Interviewer: Polar groups on a protein surface are already well served by water, so a binder has to offer partners good enough to replace it. How does a nanobody manage that on the strands, loops and helices of this disulfide bond formation regulator from Rikenellaceae?

The target sequence is: MNTQKVTIELTRSGKFRLEGSQKVDDLNPKALMLCAAAKCAGLTIQAMLRKQNITVKMLEITVEGVLDTPEVQAGSHFRSFNVSYNAQCKTLADQNAVSRAIALTQEKYCGTIAMLRMIAPVAHEISVVSTENVKA

The starting nanobody is: QVQLVESGGGLVQPGGSLRLSCAASRSINKDYYAGWYRQAPGKERESVASHDGDGRTEYADSVKGRFTISRDNAKNTVYLQMNSLKPEDTAVYYCTTRLRNSDKQSWGQGTQVTVSS

A model of the two together, with the target as the first chain:
Amino acid sequence: MNTQKVTIELTRSGKFRLEGSQKVDDLNPKALMLCAAAKCAGLTIQAMLRKQNITVKMLEITVEGVLDTPEVQAGSHFRSFNVSYNAQCKTLADQNAVSRAIALTQEKYCGTIAMLRMIAPVAHEISVVSTENVKA
Amino acid sequence: QVQLVESGGGLVQPGGSLRLSCAASRSINKDYYAGWYRQAPGKERESVASHDGDGRTEYADSVKGRFTISRDNAKNTVYLQMNSLKPEDTAVYYCTTRLRNSDKQSWGQGTQVTVSS
């Protein structure tokens, strides 16, 4: 598949950073669109969780787009997207709240994901785990 | 820039096999897309096979089941195993690589494959 894929992760300072070997200045415009969607989702999730006084231990968002051409061209379009969310939190109650916040972000509140849907189909995957119940 | 050199082309009878090699001038790791394209006389260049950095492969419908793309990261080399060759596979075959999120695509000079009865 001819794809572009970006992953951002939540840092301890509450900001998001790009994972991988490529720096933001090295990303082409299509990859920057994916970064914008990932950041919009991340900020939206954080805002919803802050309102609920929930802190995640880890939040990672990956946005992947499949291009409609076998090689990257100026006229290439994304023909599909996938947004993957991976989060860790403390308690099972927090796990449910985090899962709901991600689902609402994906379906309703992230304007940049909504714009991606106007381009092509957007699939998603959500993984939220809690660290409660780790007993010796 | 990655420099690419193809080898292994030649003349082969229908039903025969060839293995194309593409040597890269620097490491091709999991952040690189790699692929093989071909161009027959009078036709547009078309994708034949691709291998992304996550191990996913894709093939043109016309070559599925007959061609296999692989890579050897220790040798910085990409391969195309071509089996059950047909006259319609006659073309110049090009190796290509690209860093996944970049517009910069590197191409080899091409190697001729001729399938003739």
């Amino acid at each position: 598949m001819n794809t572009q894929k970006v992953t951002i992760e939540l840092t301890r300072s509450g900001k998001f950073r790009l994972e991988g070997s490529q720096k933001v200045d090295d990303l082409n415009p299509k990859a920057l669109m994916l970064c914008a969607a990932a950041k919009c989702a991340g900020l939206t999730i954080q805002a919803m969780l802050r309102k609920q006084n929930i802190t995640v231990k880890m939040l990672e968002i990956t946005v992947e787009g499949v291009l409609d051409t076998p090689e990257v061209q100026a006229g290439s379009h994304f023909r599909s997207f996938n947004v993957s969310y991976n989060a860790q939190c403390k308690t099972l109650a927090d796990q449910n709240a985090v899962s709901r916040a991600i689902a609402l972000t994906q379906e309703k509140y992230c304007g940049t994901i909504a714009m991606l849907r106007m381009i092509a189909p957007v699939a998603h995957e959500i993984s939220v785990v809690s660290t409660e119940n780790v007993k010796a | 820039q990655v420099q690419l050199v193809e080898s292994g082309g030649g003349l082969v009878q229908p039903g025969g096999s060839l293995r194309l090699s593409c040597a890269a001038s620097r490491s091709i790791n999991k952040d690189y897309y790699a692929g093989w394209y071909r161009q027959a006389p009078g036709k547009e260049r078309e994708s034949v096979a691709s291998h992304d950095g996550d191990g996913r492969t894709e093939y043109a419908d016309s070559v599925k089941g007959r061609f296999t793309i692989s890579r050897d990261n220790a040798k910085n080399t990409v391969y195309l195993q071509m089996n059950s060759l047909k006259p319609e596979d006659t073309a110049v075959y090009y190796c290509t690589t690209r860093l996944r999120n970049s517009d910069k695509q590197s191409w080899g000079q091409g190697t001729q494959v001729t399938v003739s009865s």

Designer: We can follow it edit by edit, comparing each variant with the template, meaning the best design so far. All structures and outcomes here are computed predictions, not laboratory measurements. Numbering runs sequentially along each chain, with no antibody scheme.

Interviewer: Take R56→L in the binder's CDR2 loop. The start has no reliable pose, so R56 has no known partners. How does binding shift, if at all?

Designer: It is predicted to shift downward. The variant has no reliable pose either, so contacts cannot explain the difference. R56 stays.

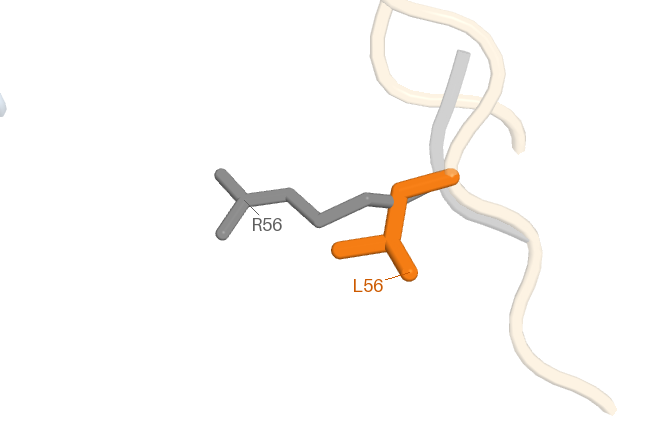
R56→L, with the old binder laid onto the new pose, the old side chain gray and the new orange; target residues, blue in close-ups, are too distant to appear. Only one of the repeated predictions is pictured each time, with dashes for its possible hydrogen bonds; the description keeps to bonds found in a majority of the models.

Interviewer: What is your verdict on Y33→H in CDR1, again with no known contacts beforehand: help, hindrance or neither?

Designer: A predicted help, and it becomes the template. H33 rests against target N2 and hydrogen-bonds to both the backbone and side chain of target T3. The smaller ring, whose nitrogens can donate or accept hydrogen bonds, probably suits this polar strand.

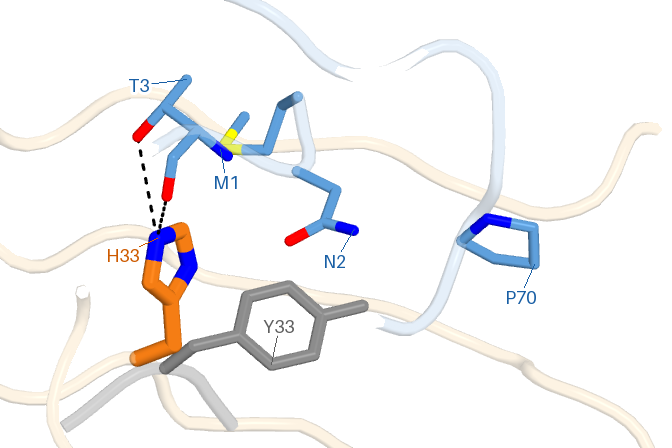
Y33→H with target M1, N2, T3 and P70.

Interviewer: In CDR3, L99 only grazes target Q22, and S102 grazes target Q22, D26, N28 and V72. How does a variant with L99→R and S102→T compare?

Designer: It is modelled to bind more tightly, and both edits carry forward. R99 hydrogen-bonds to target S21 and lies against Q22. The binder's backbone gains hydrogen bonds from R100 to target Q22, and from N101 and T102 to target N28, although framework Y37 loses one to target E71. The loop seems better seated, but this pair alone cannot tell us which edit is responsible.

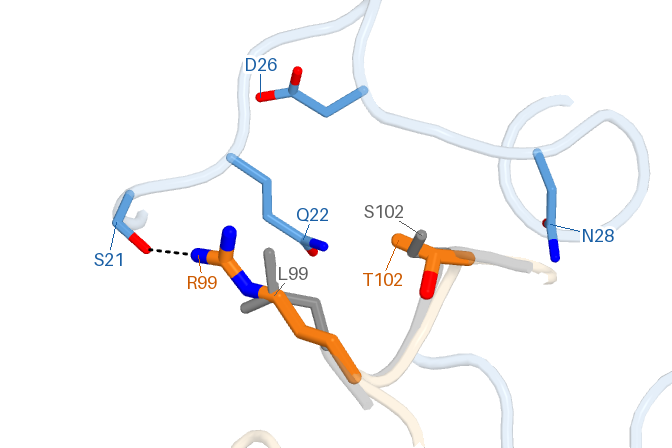
L99→R and S102→T with target S21, Q22, D26 and N28.

Interviewer: Also in CDR3, R98 hydrogen-bonds to target N2 and leans on V72. Does R98→K shift binding?

Designer: Sharply downward in the prediction, leaving no dependable pose. Lysine keeps the positive charge, so charge alone appears insufficient. Arginine's flat hydrogen-bonding group may be what matters.

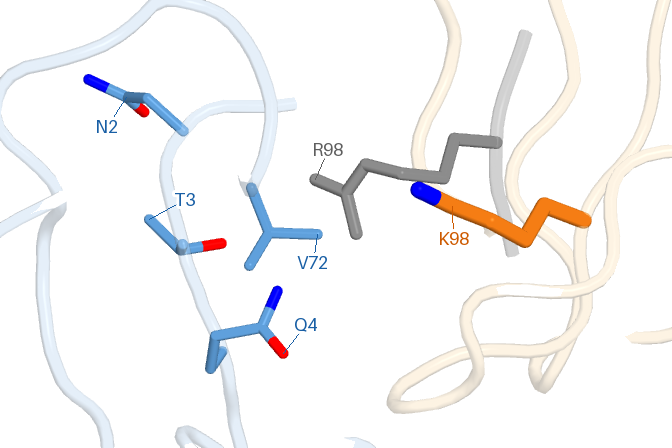
R98→K with target N2, T3, Q4 and V72.

Interviewer: H33 hydrogen-bonds to target M1 and T3 and touches N2, while T102's backbone bonds to target N28. Your verdict on reverting both, with H33→Y and T102→S?

Designer: A computed hindrance, so the template stands. Tyrosine still touches target N2 but bonds to the backbone of P70 instead, and serine merely brushes target D26, N28 and V72. Either position's lost hydrogen bonds could account for the decline.

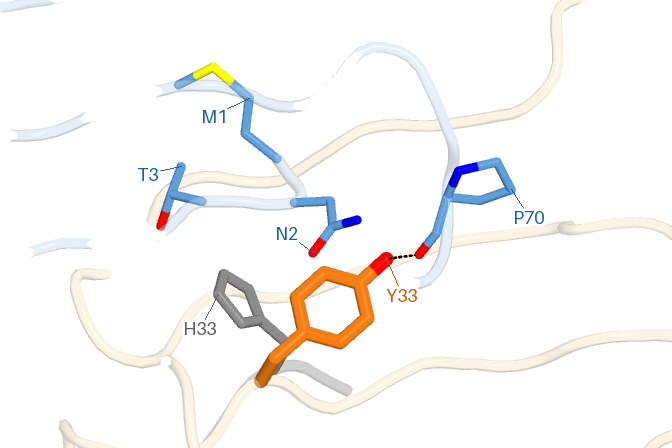
H33→Y with target M1, N2, T3 and P70.

Interviewer: N101 in CDR3 hydrogen-bonds to target Q22, N28 and the backbone of K5, and nestles against L27 and A31. Describe how the N101→E variant binds.

Designer: Far more weakly than the template, the prediction says, and without a settled pose. Glutamate is longer and charged, and its side chain cannot donate hydrogen bonds as an amide does. It probably fits this closely surrounded spot poorly.

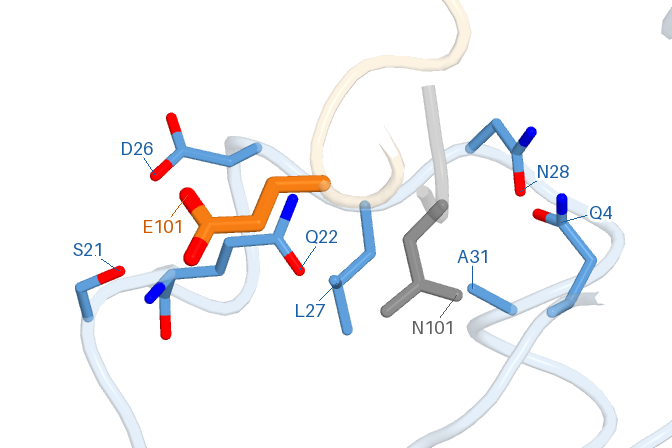
N101→E, laid onto the earlier design's pose, with target residues including Q22, L27, N28 and A31.

Interviewer: T102 bonds to target N28 through its own backbone. Which way does T102→E move binding?

Designer: Steeply downward, as modelled, and no trustworthy pose remains. Even a backbone contact can depend on the side chain: glutamate might change the loop's shape or be repelled by nearby target D26.

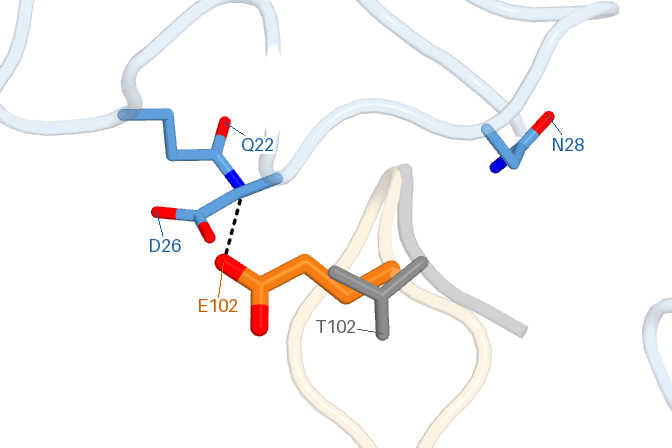
T102→E with target Q22, D26 and N28.

Interviewer: Back to H33, which engages the target's first three residues. Is H33→D a help or a hindrance?

Designer: A hindrance to predicted binding. Aspartate only skims target M1 and T3, while binder R98 loses its packing against target V72, and binder R100 against target Q4. Since this edit comes alone, it suggests that histidine's ring and hydrogen bonds also help position the neighbouring loop.

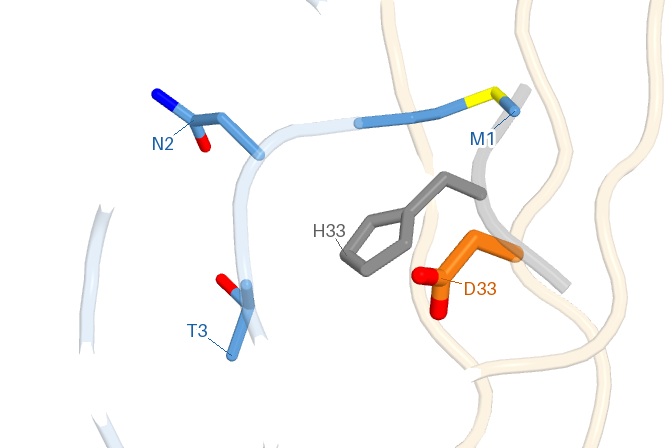
H33→D with target M1, N2 and T3.

Interviewer: In this template, R56 lies against target M1 and forms a salt bridge with target E64. How does R56→E compare?

Designer: It is expected to bind much more weakly, and it cannot be placed with confidence. The likely reason is that an attractive pair of charges becomes two carboxylates that repel each other.

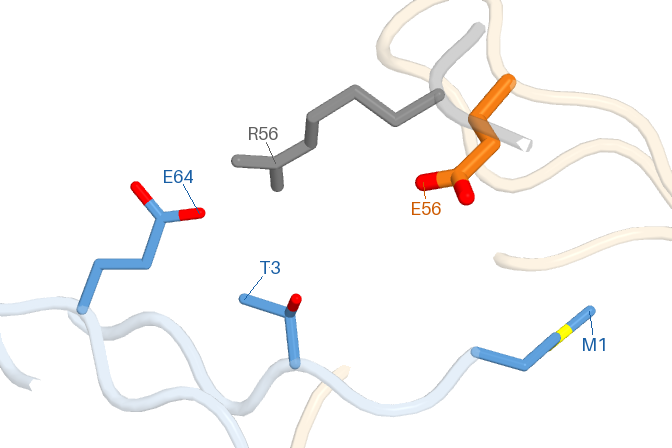
R56→E with target M1, T3 and E64.

Interviewer: Suppose R56→S comes with R98→L, replacing the arginine at target M1 and E64 and the one at target N2 and V72. Any shift?

Designer: A large predicted drop, with no clear pose. Serine cannot form the salt bridge, and leucine's side chain cannot hydrogen-bond. Both losses may contribute, in unknown shares.

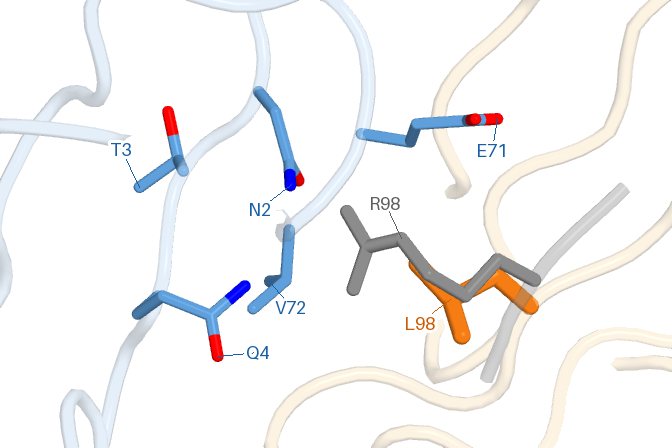
R98→L with target N2, T3, Q4, E71 and V72.

Interviewer: In CDR2, S50 just reaches target M1, and D52 just reaches target M1 and T3. Your verdict on S50→T with D52→F?

Designer: A major hindrance in the model, and the pose becomes uncertain. Light contact need not mean spare room. The added bulk may crowd the target's N-terminus, or the lost charge may matter, but the contacts do not settle it.

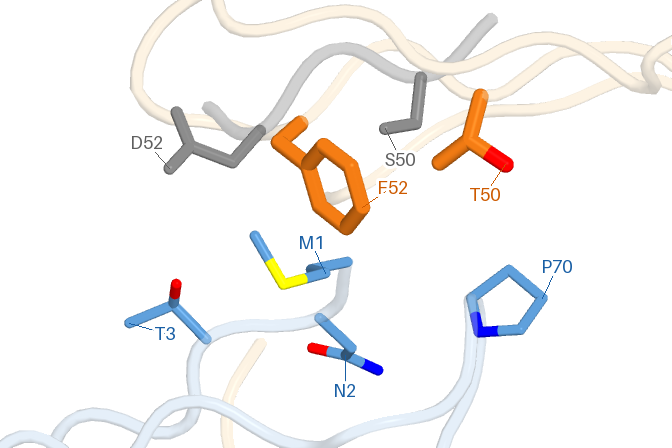
S50→T and D52→F with target M1, N2, T3 and P70.

Interviewer: The template still has R98 against target N2 and V72. Describe binding with R98→H.

Designer: It is predicted to be tighter, and this is the new template. H98 keeps both the hydrogen bond to target N2 and the packing against V72. Binder Y37 now bonds to the backbone and side chain of target E71, and binder Q105 rests on that same glutamate. The compact ring plausibly does arginine's job while letting this target loop come closer.

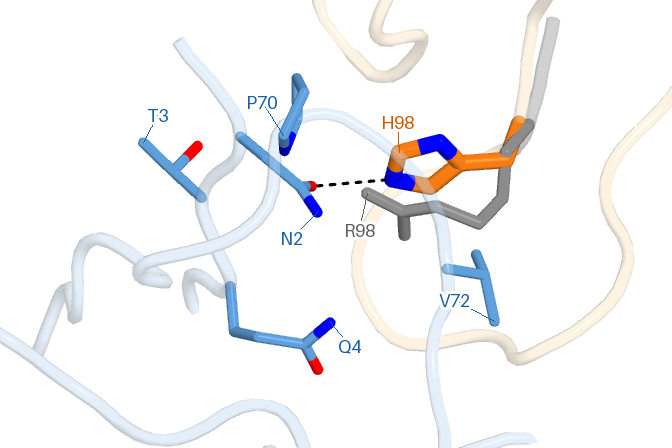
R98→H with target N2, T3, Q4, P70 and V72.

Interviewer: With H98 holding those same two contacts, how does H98→M shift things?

Designer: Computed binding shifts downward, so H98 stays. Methionine lies against target E71 and V72 but cannot keep the bond to N2. Binder H33 and Q105 gain bonds to target N2 and E71 respectively, yet H33 loses its bond to target M1, and binder Y37 loses its packing and its bond to the backbone at target E71. Nonpolar contact apparently replaces histidine only in part.

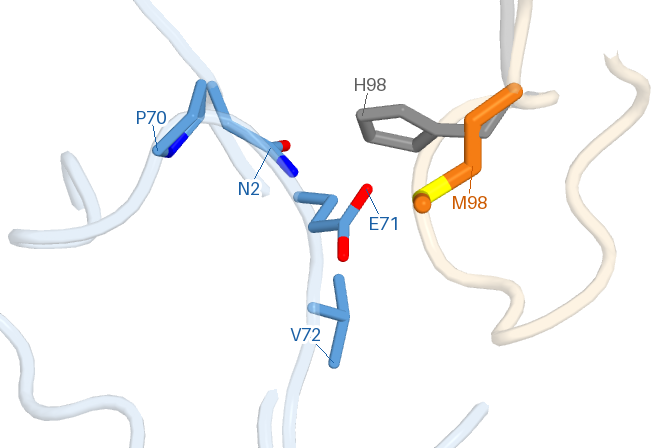
H98→M with target N2, P70, E71 and V72.

Interviewer: R99 contacts target S21 and Q22, and N101 sits among target K5, Q22, L27, N28 and A31. Do R99→W and N101→K together help or hinder?

Designer: They are predicted to hinder greatly, and no convincing pose emerges. Tryptophan is bulky and lacks arginine's flexible reach, while lysine brings length and charge to a site that held a small amide. Either could be at fault.

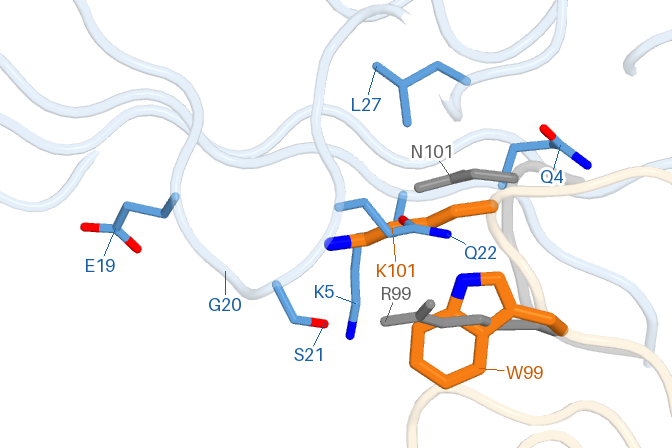
R99→W and N101→K, laid onto the earlier design's pose, with target residues including K5, S21, Q22 and L27.

Interviewer: R99 bonds to target S21, whereas T102 in this template only brushes target Q4, Q22, D26, N28 and V72. How does R99→I with T102→S compare?

Designer: Modelled binding is far weaker, with no reliable placement. Isoleucine's side chain cannot make the bond to target S21, which is a plausible cause, though threonine's branch might also be shaping the loop.

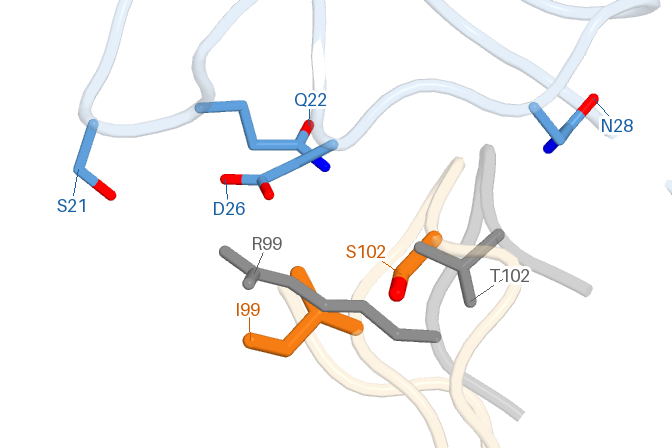
R99→I and T102→S with target S21, Q22, D26 and N28.

Interviewer: A34 in CDR1 has no consistent target contact, and S50 now hydrogen-bonds to the backbone of target M1. How does binding shift with A34→V and S50→V?

Designer: Upward, by prediction, and both join the template. V34 still has no consistent contact, V50 only grazes target M1 and P70, and the bonds from binder positions 33 and 50 to target M1 are gone. The contacts do not explain the gain. Valine favors strand conformations and might steady the nanobody itself, but that is conjecture.

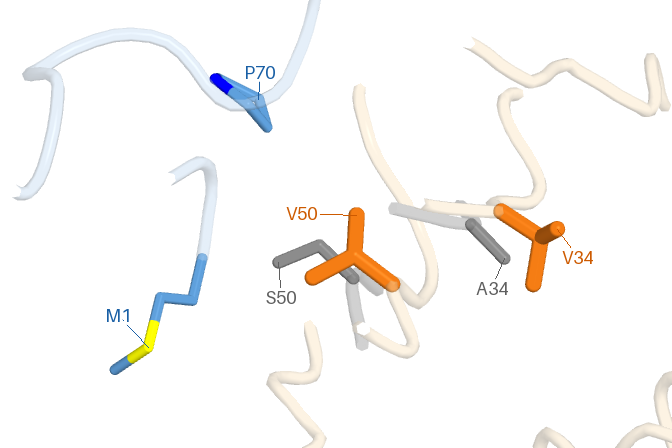
A34→V and S50→V with target M1 and P70.

Interviewer: R99 still bonds to target S21 and lies along Q22. Your verdict on the lone reversion R99→L?

Designer: A large predicted hindrance. Leucine keeps contact with target Q22 but loses the S21 bond. Binder H33 also loses its bond to the backbone of target T3, and binder Y37 much of its hold on target E71. New contacts appear, including a salt bridge from binder K30 to target E19, without compensating. Arginine seems to help align the whole interface, and it stays.

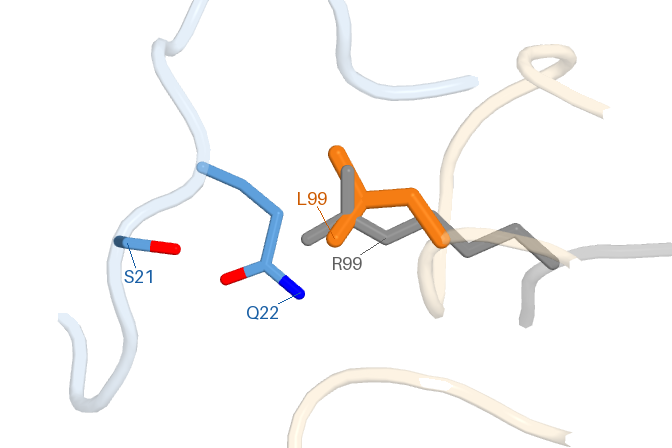
R99→L with target S21 and Q22.

Interviewer: H98 bonds to target N2 and rests on V72. Describe how the H98→F variant binds.

Designer: Much more weakly than the template, as computed, and with no credible pose. Phenylalanine keeps a flat ring but is larger and has no nitrogen to offer target N2, so aromatic shape alone appears inadequate.

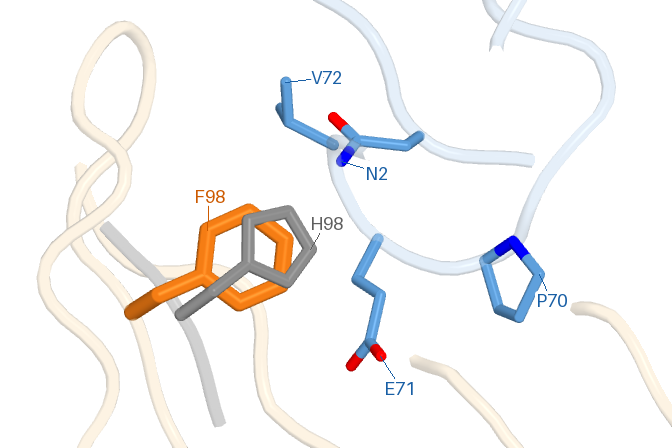
H98→F with target N2, P70, E71 and V72.

Interviewer: Which design comes out best overall?

Designer: The template carrying Y33→H, A34→V, S50→V, R98→H, L99→R and S102→T. Its predicted binding is far better than the start's, although the modelled interface is only moderately confident.

Its sequence is: QVQLVESGGGLVQPGGSLRLSCAASRSINKDYHVGWYRQAPGKERESVAVHDGDGRTEYADSVKGRFTISRDNAKNTVYLQMNSLKPEDTAVYYCTTHRRNTDKQSWGQGTQVTVSS

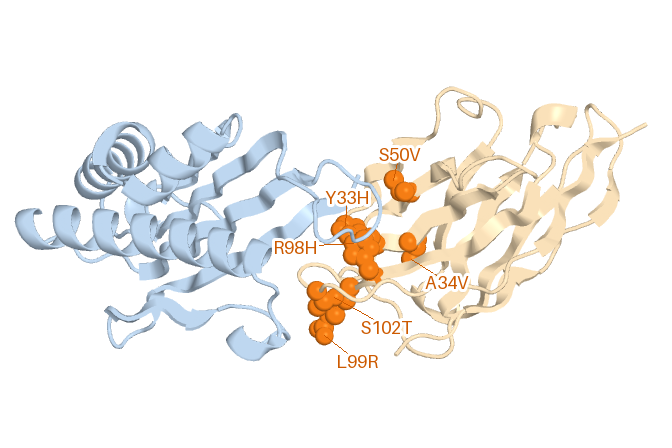
The whole final complex, with the target pale blue, the binder pale orange and side chains that differ from the start as orange spheres.

Interviewer: So what does this target want from a binder?

Designer: The predictions favor closely fitted hydrogen-bonding groups around its N-terminal strand and the nearby loops. On the binder, that means histidine at 33 for target T3, and a flat, polar side chain at 98, preferably histidine, for target N2 and V72. They favor arginine at 99 for target S21 and Q22, and a small neutral amide at 101 among target K5, Q22 and N28. Threonine at 102 and valines at 34 and 50 belong to the best design, though each arrives in a pair and cannot claim the gain alone.

A positive side chain at binder 56 suits target E64. The model also pairs binder D54 with target K5, binder E58 with target R79, and binder Y37 and Q105 with target E71, but no edit tests those residues.

The predictions disfavor acidic side chains at binder 33, 56, 101 and 102, lysine at 98, and the bulkier pair of threonine and phenylalanine at 50 and 52. They also disfavor nonpolar replacements at 98 and 99, where a side chain appears to need both to pack and to hydrogen-bond.